A phenylalanine on a loop, just past the end of a β-strand, marks this site on a nuclear transport factor 2 family protein from Hymenobacter. The binder is a 121-residue nanobody, numbered sequentially along its chain. All structures and binding effects here are computed predictions, not measurements.

Target: MEKEVVAVRDLIVQQAKHFLTEAGAFYPFGALLKTDGSLALIGIEDAEDVEPAKMVERLERQVWEQLAGGEALVGGIGVDLILRFSAETAPTDAVHIRLLAHYGYAIDYFITYRLAEDRLICDPLFDNEGTLTLE

Starting nanobody: EVQLVESGGGLVQAGGFLRLSCELRGSTSSNYMDAWFRQAPGKEREFVAGMYRGRPIREFVKGRFTISRDNAKSTVYLQMSSLKPEDTAIYFCARIAVGYKGRVLNGTDYWGRGTQVTVSS

In silico complex, binder last:
């Protein structure tokens, strides 16, 4: 069970890092661990025509439908966010990962990051409780 | 028109407990995070805990502070336990605008006036 959640999380992390390295940003996307054991990425068609908030809503619905339908064990959504802690500080970039499982489990992860010259620099990933992971 | 009103601060002995409350008065319609920050004398304001899209987000006070929300009362709580003198600070609640990369960050951050927490040794 935790292995399945970690597998989907790591897929999202890997794919987000890929997009950030190549393009510096990414549209919301999803990932599934299917009941047959395969991993899949999911995206929104015509992403440039859809508001990011709507993409997230659609992806969450798709993930829940797959979980409820018994087609997936775990699903997740990766989102490229900007957070402001005050008007006086620069915004912080972060990858937000929301993971959902068929048995009702849910956890969020964040990775704050910055792009320096041509390099992606990621901070340690942390969960809902602020617990850092090795990844 | 938007107000964040903190309460629940005070003086407490080390090892003690406090629950801070933050009532949101007014409305916002942007993508946001409800959060608690703190500022000790001579230091920068630092993130303590947040609530984003129904789930808590915490910084390095794990196991001692818990954030929760009562949607019916439009109130966010910070339950503080095992308090240490190092936790002495002004605690602010905030509603922080959250943006999507590649889009203009819409909305403004809202801050309360703060509530003092003092932990004596």
């Amino acid at each position: 069970m935790e292995k399945e959640v970690v597998a989907v999380r790591d897929l999202i992390v890997q794919q987000a890092k890929h997009f950030l390295t190549e393009a510096g940003a990414f549209y919301p996307f999803g990932a599934l661990l299917k009941t047959d054991g395969s991993l899949a990425l999911i995206g929104i068609e015509d992403a440039e025509d859809v508001e990011p908030a709507k993409m997230v809503e659609r992806l969450e619905r798709q993930v829940w439908e797959q979980l409820a339908g018994g087609e997936a064990l775990v699903g997740g959504i990766g989102v490229d966010l900007i957070l402001r802690f005050s008007a006086e500080t620069a915004p912080t970039d972060a990858v937000h990962i929301r993971l959902l499982a068929h048995y009702g489990y849910a956890i969020d992860y964040f990775i704050t990051y910055r792009l320096a010259e041509d390099r992606l620099i990621c901070d340690p990933l942390f969960d809902n409780e602020g617990t850092l992971t090795l990844e | 028109e938007v107000q964040l009103v903190e309460s629940g601060g005070g003086l407490v002995q080390a090892g003690g407990f406090l629950r801070l409350s933050c009532e949101l008065r007014g409305s916002t319609s942007s993508n946001y995070m409800d959060a608690w920050f703190r500022q000790a004398p001579g230091k920068e304001r630092e993130f303590v805990a947040g609530m984003y899209r129904g789930r808590p987000i915490r910084e390095f006070v794990k196991g001692r502070f818990t954030i929760s929300r009562d949607n019916a009362k439009s109130t966010v709580y910070l339950q503080m336990s095992s308090l240490k003198p190092e936790d002495t600070a002004i605690y602010f609640c905030a509603r922080i605008a959250v943006g999507y990369k590649g889009r203009v960050l819409n909305g403004t951050d809202y801050w309360g006036r703060g509530t003092q927490v003092t932990v004596s040794s």

At the outset, that phenylalanine, F85, lies against the binder's F37, F47, I96 and W111. CDR3 makes backbone hydrogen bonds to the preceding target strand at D80 and I82, while CDR2 covers the target's H96, R98, D108 and F110. Each variant is made from the best design so far, called the baseline.

Y52H/R55Q alters CDR2. The binder's Y52 rests on the target's L81, H96 and F110 and hydrogen-bonds through its backbone to R98, while R55 forms a salt bridge with target D108. Against the baseline, the predicted advantage goes to the starting design by a wide margin. No reliable pose emerges. Shrinking the ring and removing the salt bridge could each be responsible.

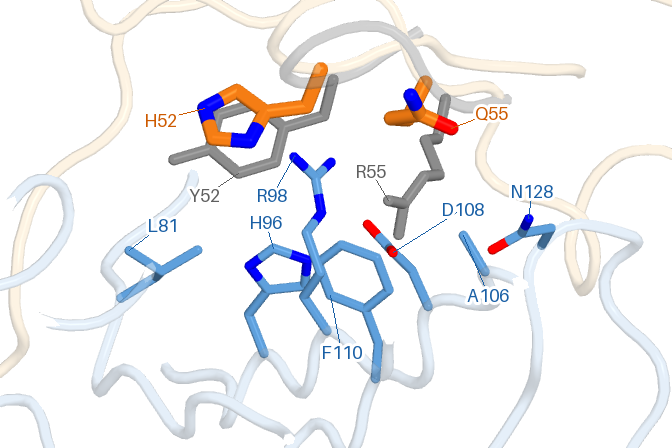
Y52H/R55Q laid onto the earlier pose, with old side chains gray, new ones orange and target residues, including H96, R98, D108 and F110, blue. Each close-up shows one of several predicted models, with close polar atoms joined by dashes; only those that persist from model to model count as bonds in the text.

R55Y/P56S replaces the same arginine, which also touches the target's R98 and A106, and a proline with no steady contact. This variant is expected to lose much of its affinity. It cannot be placed with confidence, but the loss of the charge that pairs with target D108 is again a plausible cause.

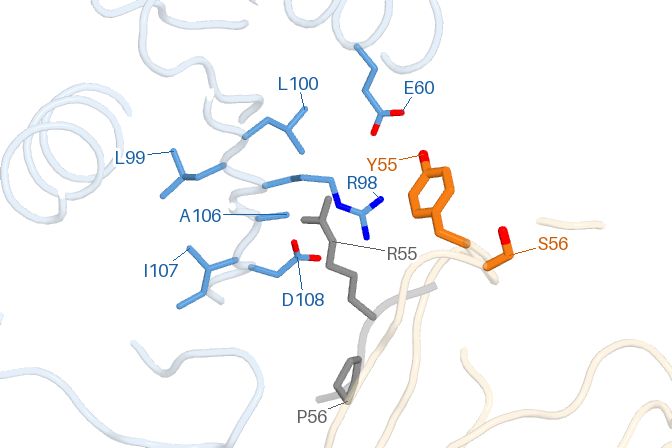
R55Y/P56S laid onto the earlier pose, near the target's R98, A106 and D108.

R58A/Y100F changes a CDR2 arginine lying against target E129 and a CDR3 tyrosine seated among the target's P52, A53, V79 and L81. With both in place, predicted binding rises, and the variant becomes the baseline. The pose shifts: A58 meets the target's I107 and Y109 and pairs its backbone with D108, while the binder's A97 gains a backbone bond to target R84. F100 keeps the tyrosine's partners. A short residue at 58 probably lets the backbones approach, and phenylalanine suits a nonpolar pocket, though the two contributions cannot be separated.

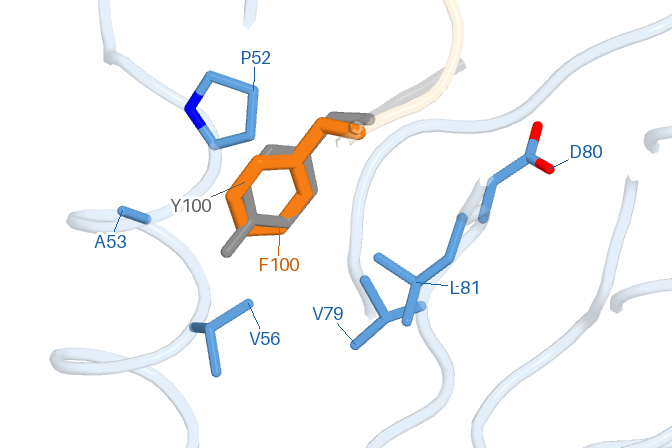
Y100F among the target's P52, A53, V79 and L81.

Y52S/F100W exchanges the ring on the target's L81, H96 and F110 and the ring in that pocket. Following these substitutions, the nanobody is predicted to bind far more weakly. No dependable pose is found. Serine presumably leaves the tyrosine's patch uncovered, and tryptophan may be too large for the pocket.

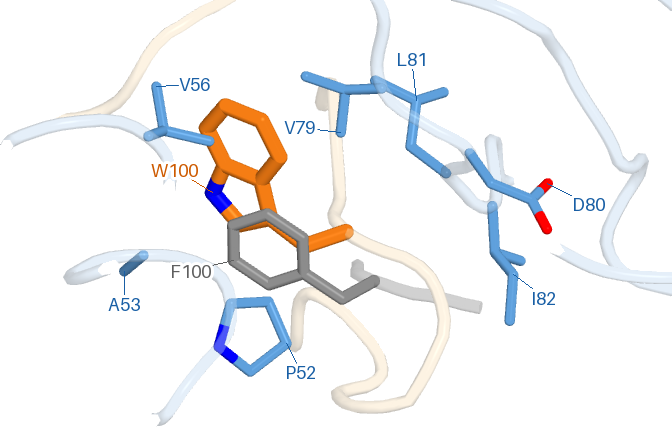
F100W beside the target's P52, A53, V56, V79 and L81.

A97P/G99A is built on the baseline at CDR3 residues whose backbones bond to the target's R84 and I82. In the prediction it is neither clearly stronger nor weaker, and it is not carried forward. Both bonds survive and each new side chain touches its partner, while the binder's K101 loses its packing against target D93. These positions appear to tolerate small nonpolar additions.

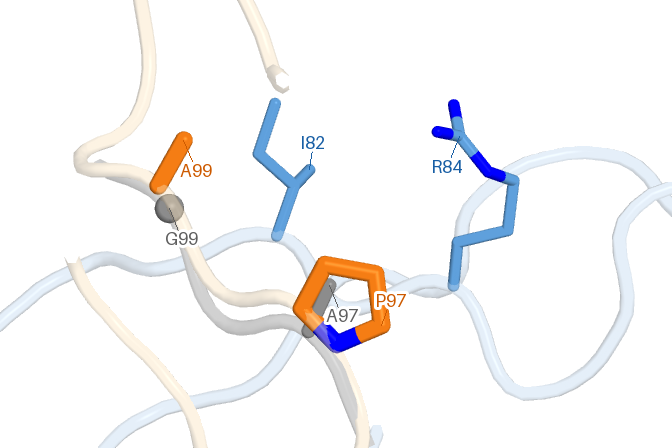
A97P/G99A alongside the target's I82 and R84.

A97Y/F100L/K101Y/D109H reworks CDR3. A97 bonds to target R84, F100 occupies the pocket, K101 forms a salt bridge with target D93 and hydrogen bonds with G24, D80 and Y113, and D109 meets the target loop from F85 to A87. The computed comparison strongly favors the baseline. The variant has no trustworthy pose. Tyrosine cannot reproduce the lysine's charge pairing, but that is only one possible cause.

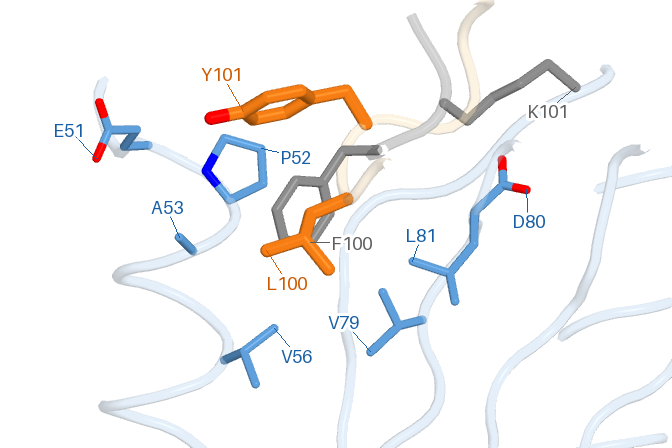
K101Y and F100L near the target's E51, P52, V79, D80 and L81.

Y52E/V98L/G99R/D109G involves both loops. Y52 lies on the target's H96 and F110, V98 on L81 and L83, and D109 on F85 and S86, while G99 pairs with the backbone of target I82. A large loss of affinity is predicted, and no convincing pose results. Charges at 52 and 99 probably sit poorly against these largely nonpolar surfaces.

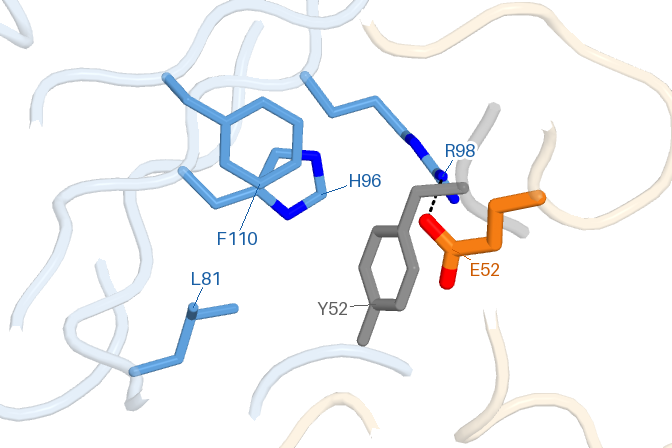
Y52E with the target's L81, H96, R98 and F110.

I96T/G107D replaces a CDR3 isoleucine resting on target F85 and a glycine that grazes target R84. With this pair in place, modelled binding falls sharply. T96 only brushes R84, and D107 finds no steady partner. The binder's D109 gains a salt bridge to R84, but A97 loses its backbone bond there. The new ion pair seems a poor trade for nonpolar packing and backbone pairing.

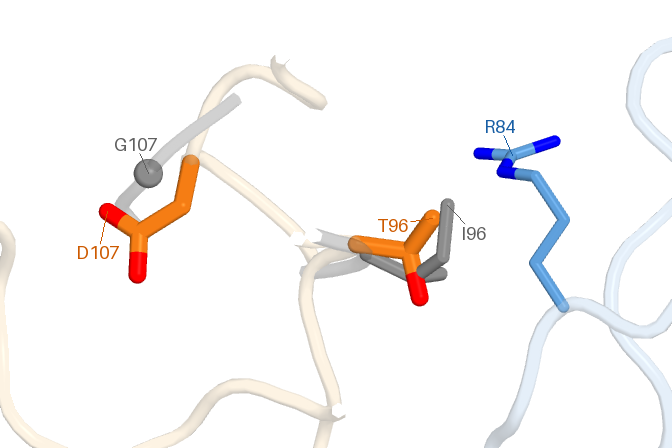
I96T/G107D near target R84, with the old binder laid onto the new pose.

P56A/I96Y/V98F changes a proline just touching target D108, the isoleucine on target F85 and the valine on the target's L81 and L83. After these substitutions, the nanobody is expected to bind much more weakly. Its placement is uncertain. Aromatic rings at 96 and 98 may crowd the strand that CDR3 has to lie against.

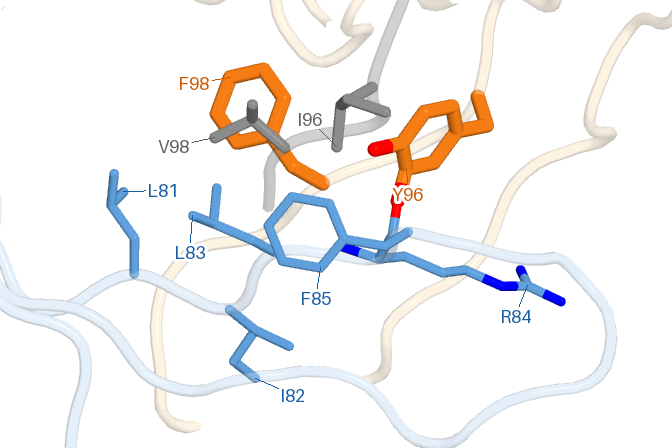
V98F and I96Y along the target's L81 to F85.

M33I/A97P/L105I/D109S reaches into CDR1, where M33 lies on the target's L83 and F110. In CDR3, A97 bonds to target R84, L105 touches I82 and R84, and D109 meets the F85 loop. The variant is the stronger binder by prediction and becomes the baseline. I33 keeps the methionine's partners, P97 adds packing on R84, I105 adds a backbone hydrogen bond to it, and S109 bonds to the backbone of F85. A closer fit around target R84 may explain the gain, though no substitution is isolated, and A97P was earlier part of a tie.

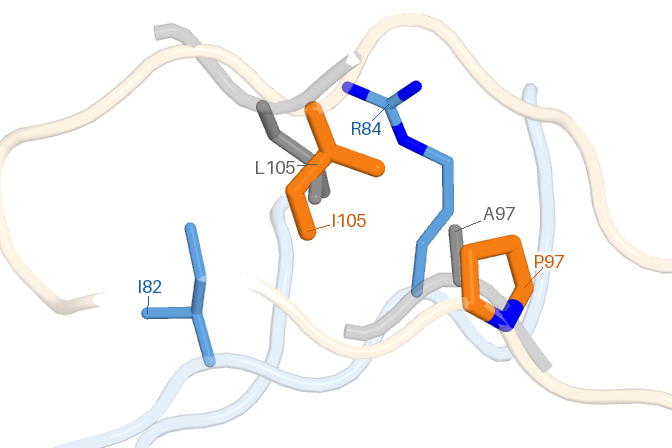
L105I and A97P beside the target's I82 and R84.

R53E/R55G/G99A/F100Y removes two arginines near target R98: R53, which pairs with target E60, and R55, which touches A106. It also changes the glycine bonded to target I82 and the ring in the pocket. Predicted binding gives the baseline a large advantage. The pose shifts, E53 has no steady contact and G55 scarcely reaches R98. The binder's I57 leaves target F110, and A58 loses its bond to D108. Since A99 and Y100 keep most of the earlier contacts, the damage probably lies in CDR2.

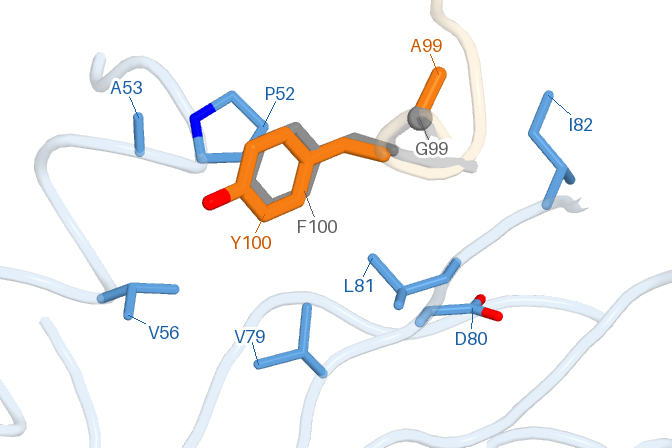
F100Y and G99A with the target's P52, A53, V79, L81 and I82.

A58R/I96Y enlarges the alanine paired with the backbone of target D108 and the isoleucine on the target's R84 and F85. The variant is predicted to lose a great deal of affinity. In a shifted pose, R58 lies on F85 and no longer bonds to D108, while Y96 engages R84 but leaves F85. Bulk at these positions seems incompatible with the baseline's close approach.

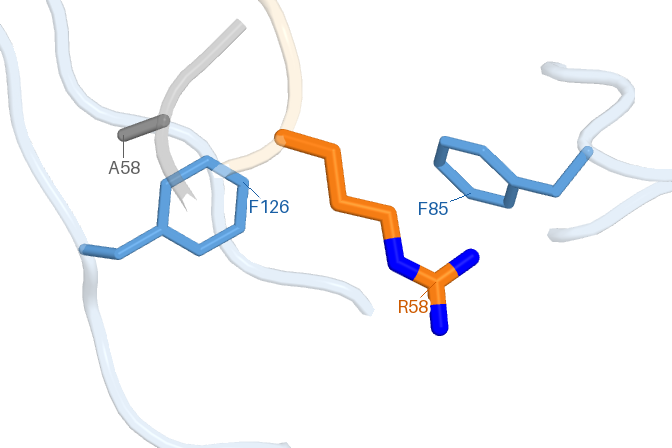
A58R with the target's F85 and F126, the old binder laid onto the new pose.

G50H/Y52V/S109F replaces a CDR2 glycine that skims target F126, the tyrosine on H96 and F110, and the serine bonded to F85. With these in place, computed binding drops steeply, and no pose is well supported. Added bulk at 50 or 109 may interfere, and every variant lacking Y52 has fared similarly, although always with other substitutions present.

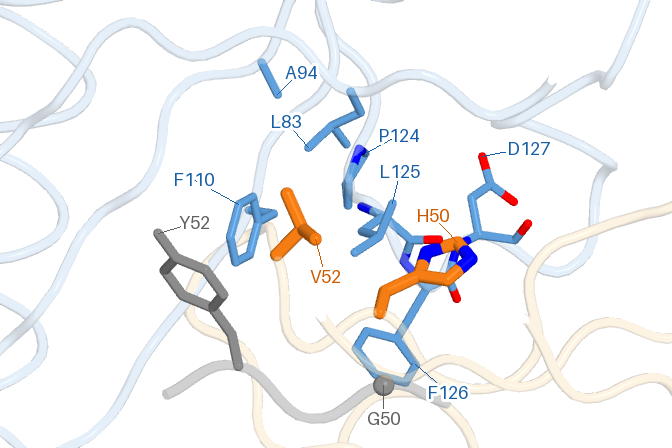
Y52V and G50H laid onto the earlier pose, near the target's L83, F110 and F126.

S30G/R53E/R103Q changes a CDR1 serine without steady contacts and two arginines. R53 pairs with target E60 but sits against the like-charged R98, and R103 in CDR3 pairs with target E51 and touches P52. Following these substitutions, the nanobody is predicted to bind more strongly, and it becomes the baseline. E53 forms a salt bridge with R98, Q103 only grazes the target, and G30 stays free. Turning repulsion into attraction is the likeliest reason, despite some lost contacts at target R84. R53E formed no such bridge when R55G was among its companions, so any benefit appears to depend on context.

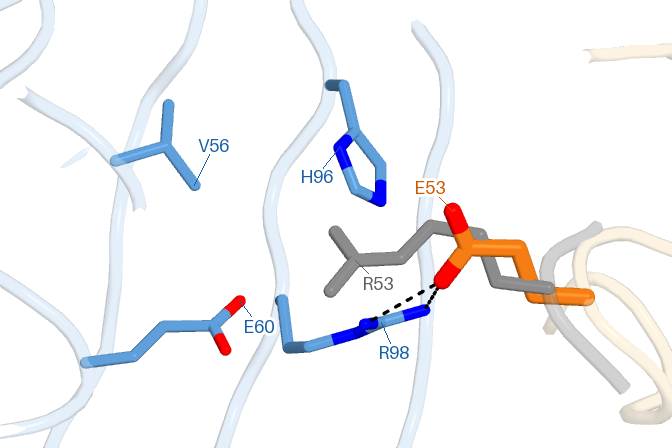
R53E among the target's V56, E60, H96 and R98.

I33L/F100L puts leucine in place of the isoleucine on the target's L83 and F110 and the phenylalanine in the pocket. Built from the new baseline, it is modelled as the weaker binder. L33 loses F110 and hardly reaches L83, and L100 no longer touches target V79. Both remain nonpolar, which suggests that shape and reach matter as well.

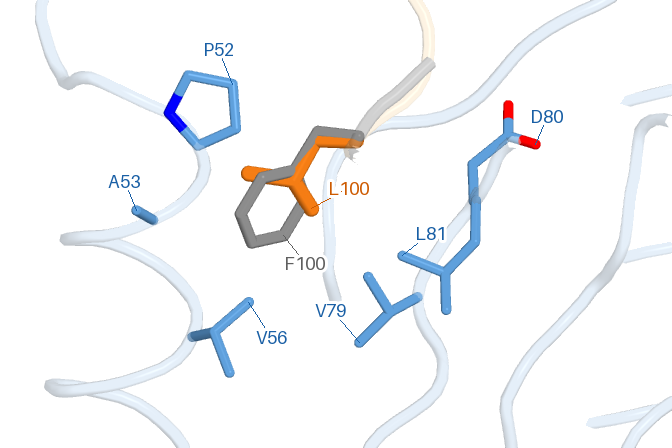
F100L with the target's P52, A53, V79 and L81.

The best design overall carries S30G/M33I/R53E/R58A/A97P/Y100F/R103Q/L105I/D109S. It is predicted to bind far better than the starting nanobody, with a confidently modelled interface.

Final nanobody: EVQLVESGGGLVQAGGFLRLSCELRGSTSGNYIDAWFRQAPGKEREFVAGMYEGRPIAEFVKGRFTISRDNAKSTVYLQMSSLKPEDTAIYFCARIPVGFKGQVINGTSYWGRGTQVTVSS

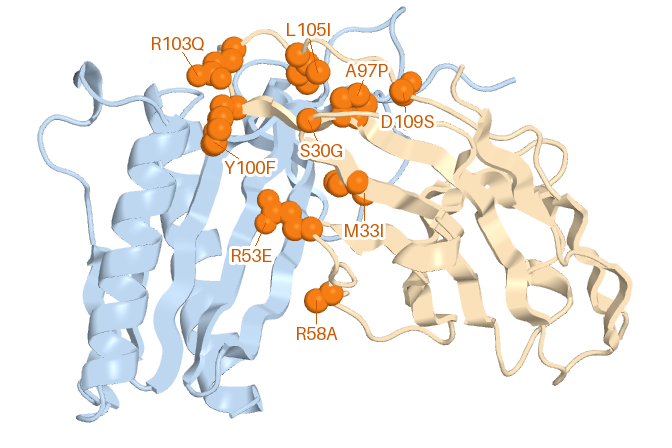
The final complex, with the target pale blue, the binder pale orange and side chains that differ from the start as orange spheres.

The predictions favor a binder that pairs its backbone with the target's strands: CDR3 residues 97, 99 and 101 with the target's R84, I82 and D80, and a small residue at 58 with target D108. Compact, branched side chains at binder positions 33, 96, 98 and 105 cover the target from L81 to F85, helped by framework F37 and a serine at 109. Aromatic rings are favored at 52, as tyrosine over the target's H96 and F110, and at 100, as phenylalanine in the pocket by P52 and V79. The preferred charges are K101 facing target D93, R55 facing target D108 and E53 facing target R98.

The predictions disfavor replacing the binder's Y52 or R55, adding bulk at 58, 96 or 98, making 96 polar, and putting tryptophan or leucine at 100. Because every variant combines substitutions, these preferences are inferences, firmest where several variants agree.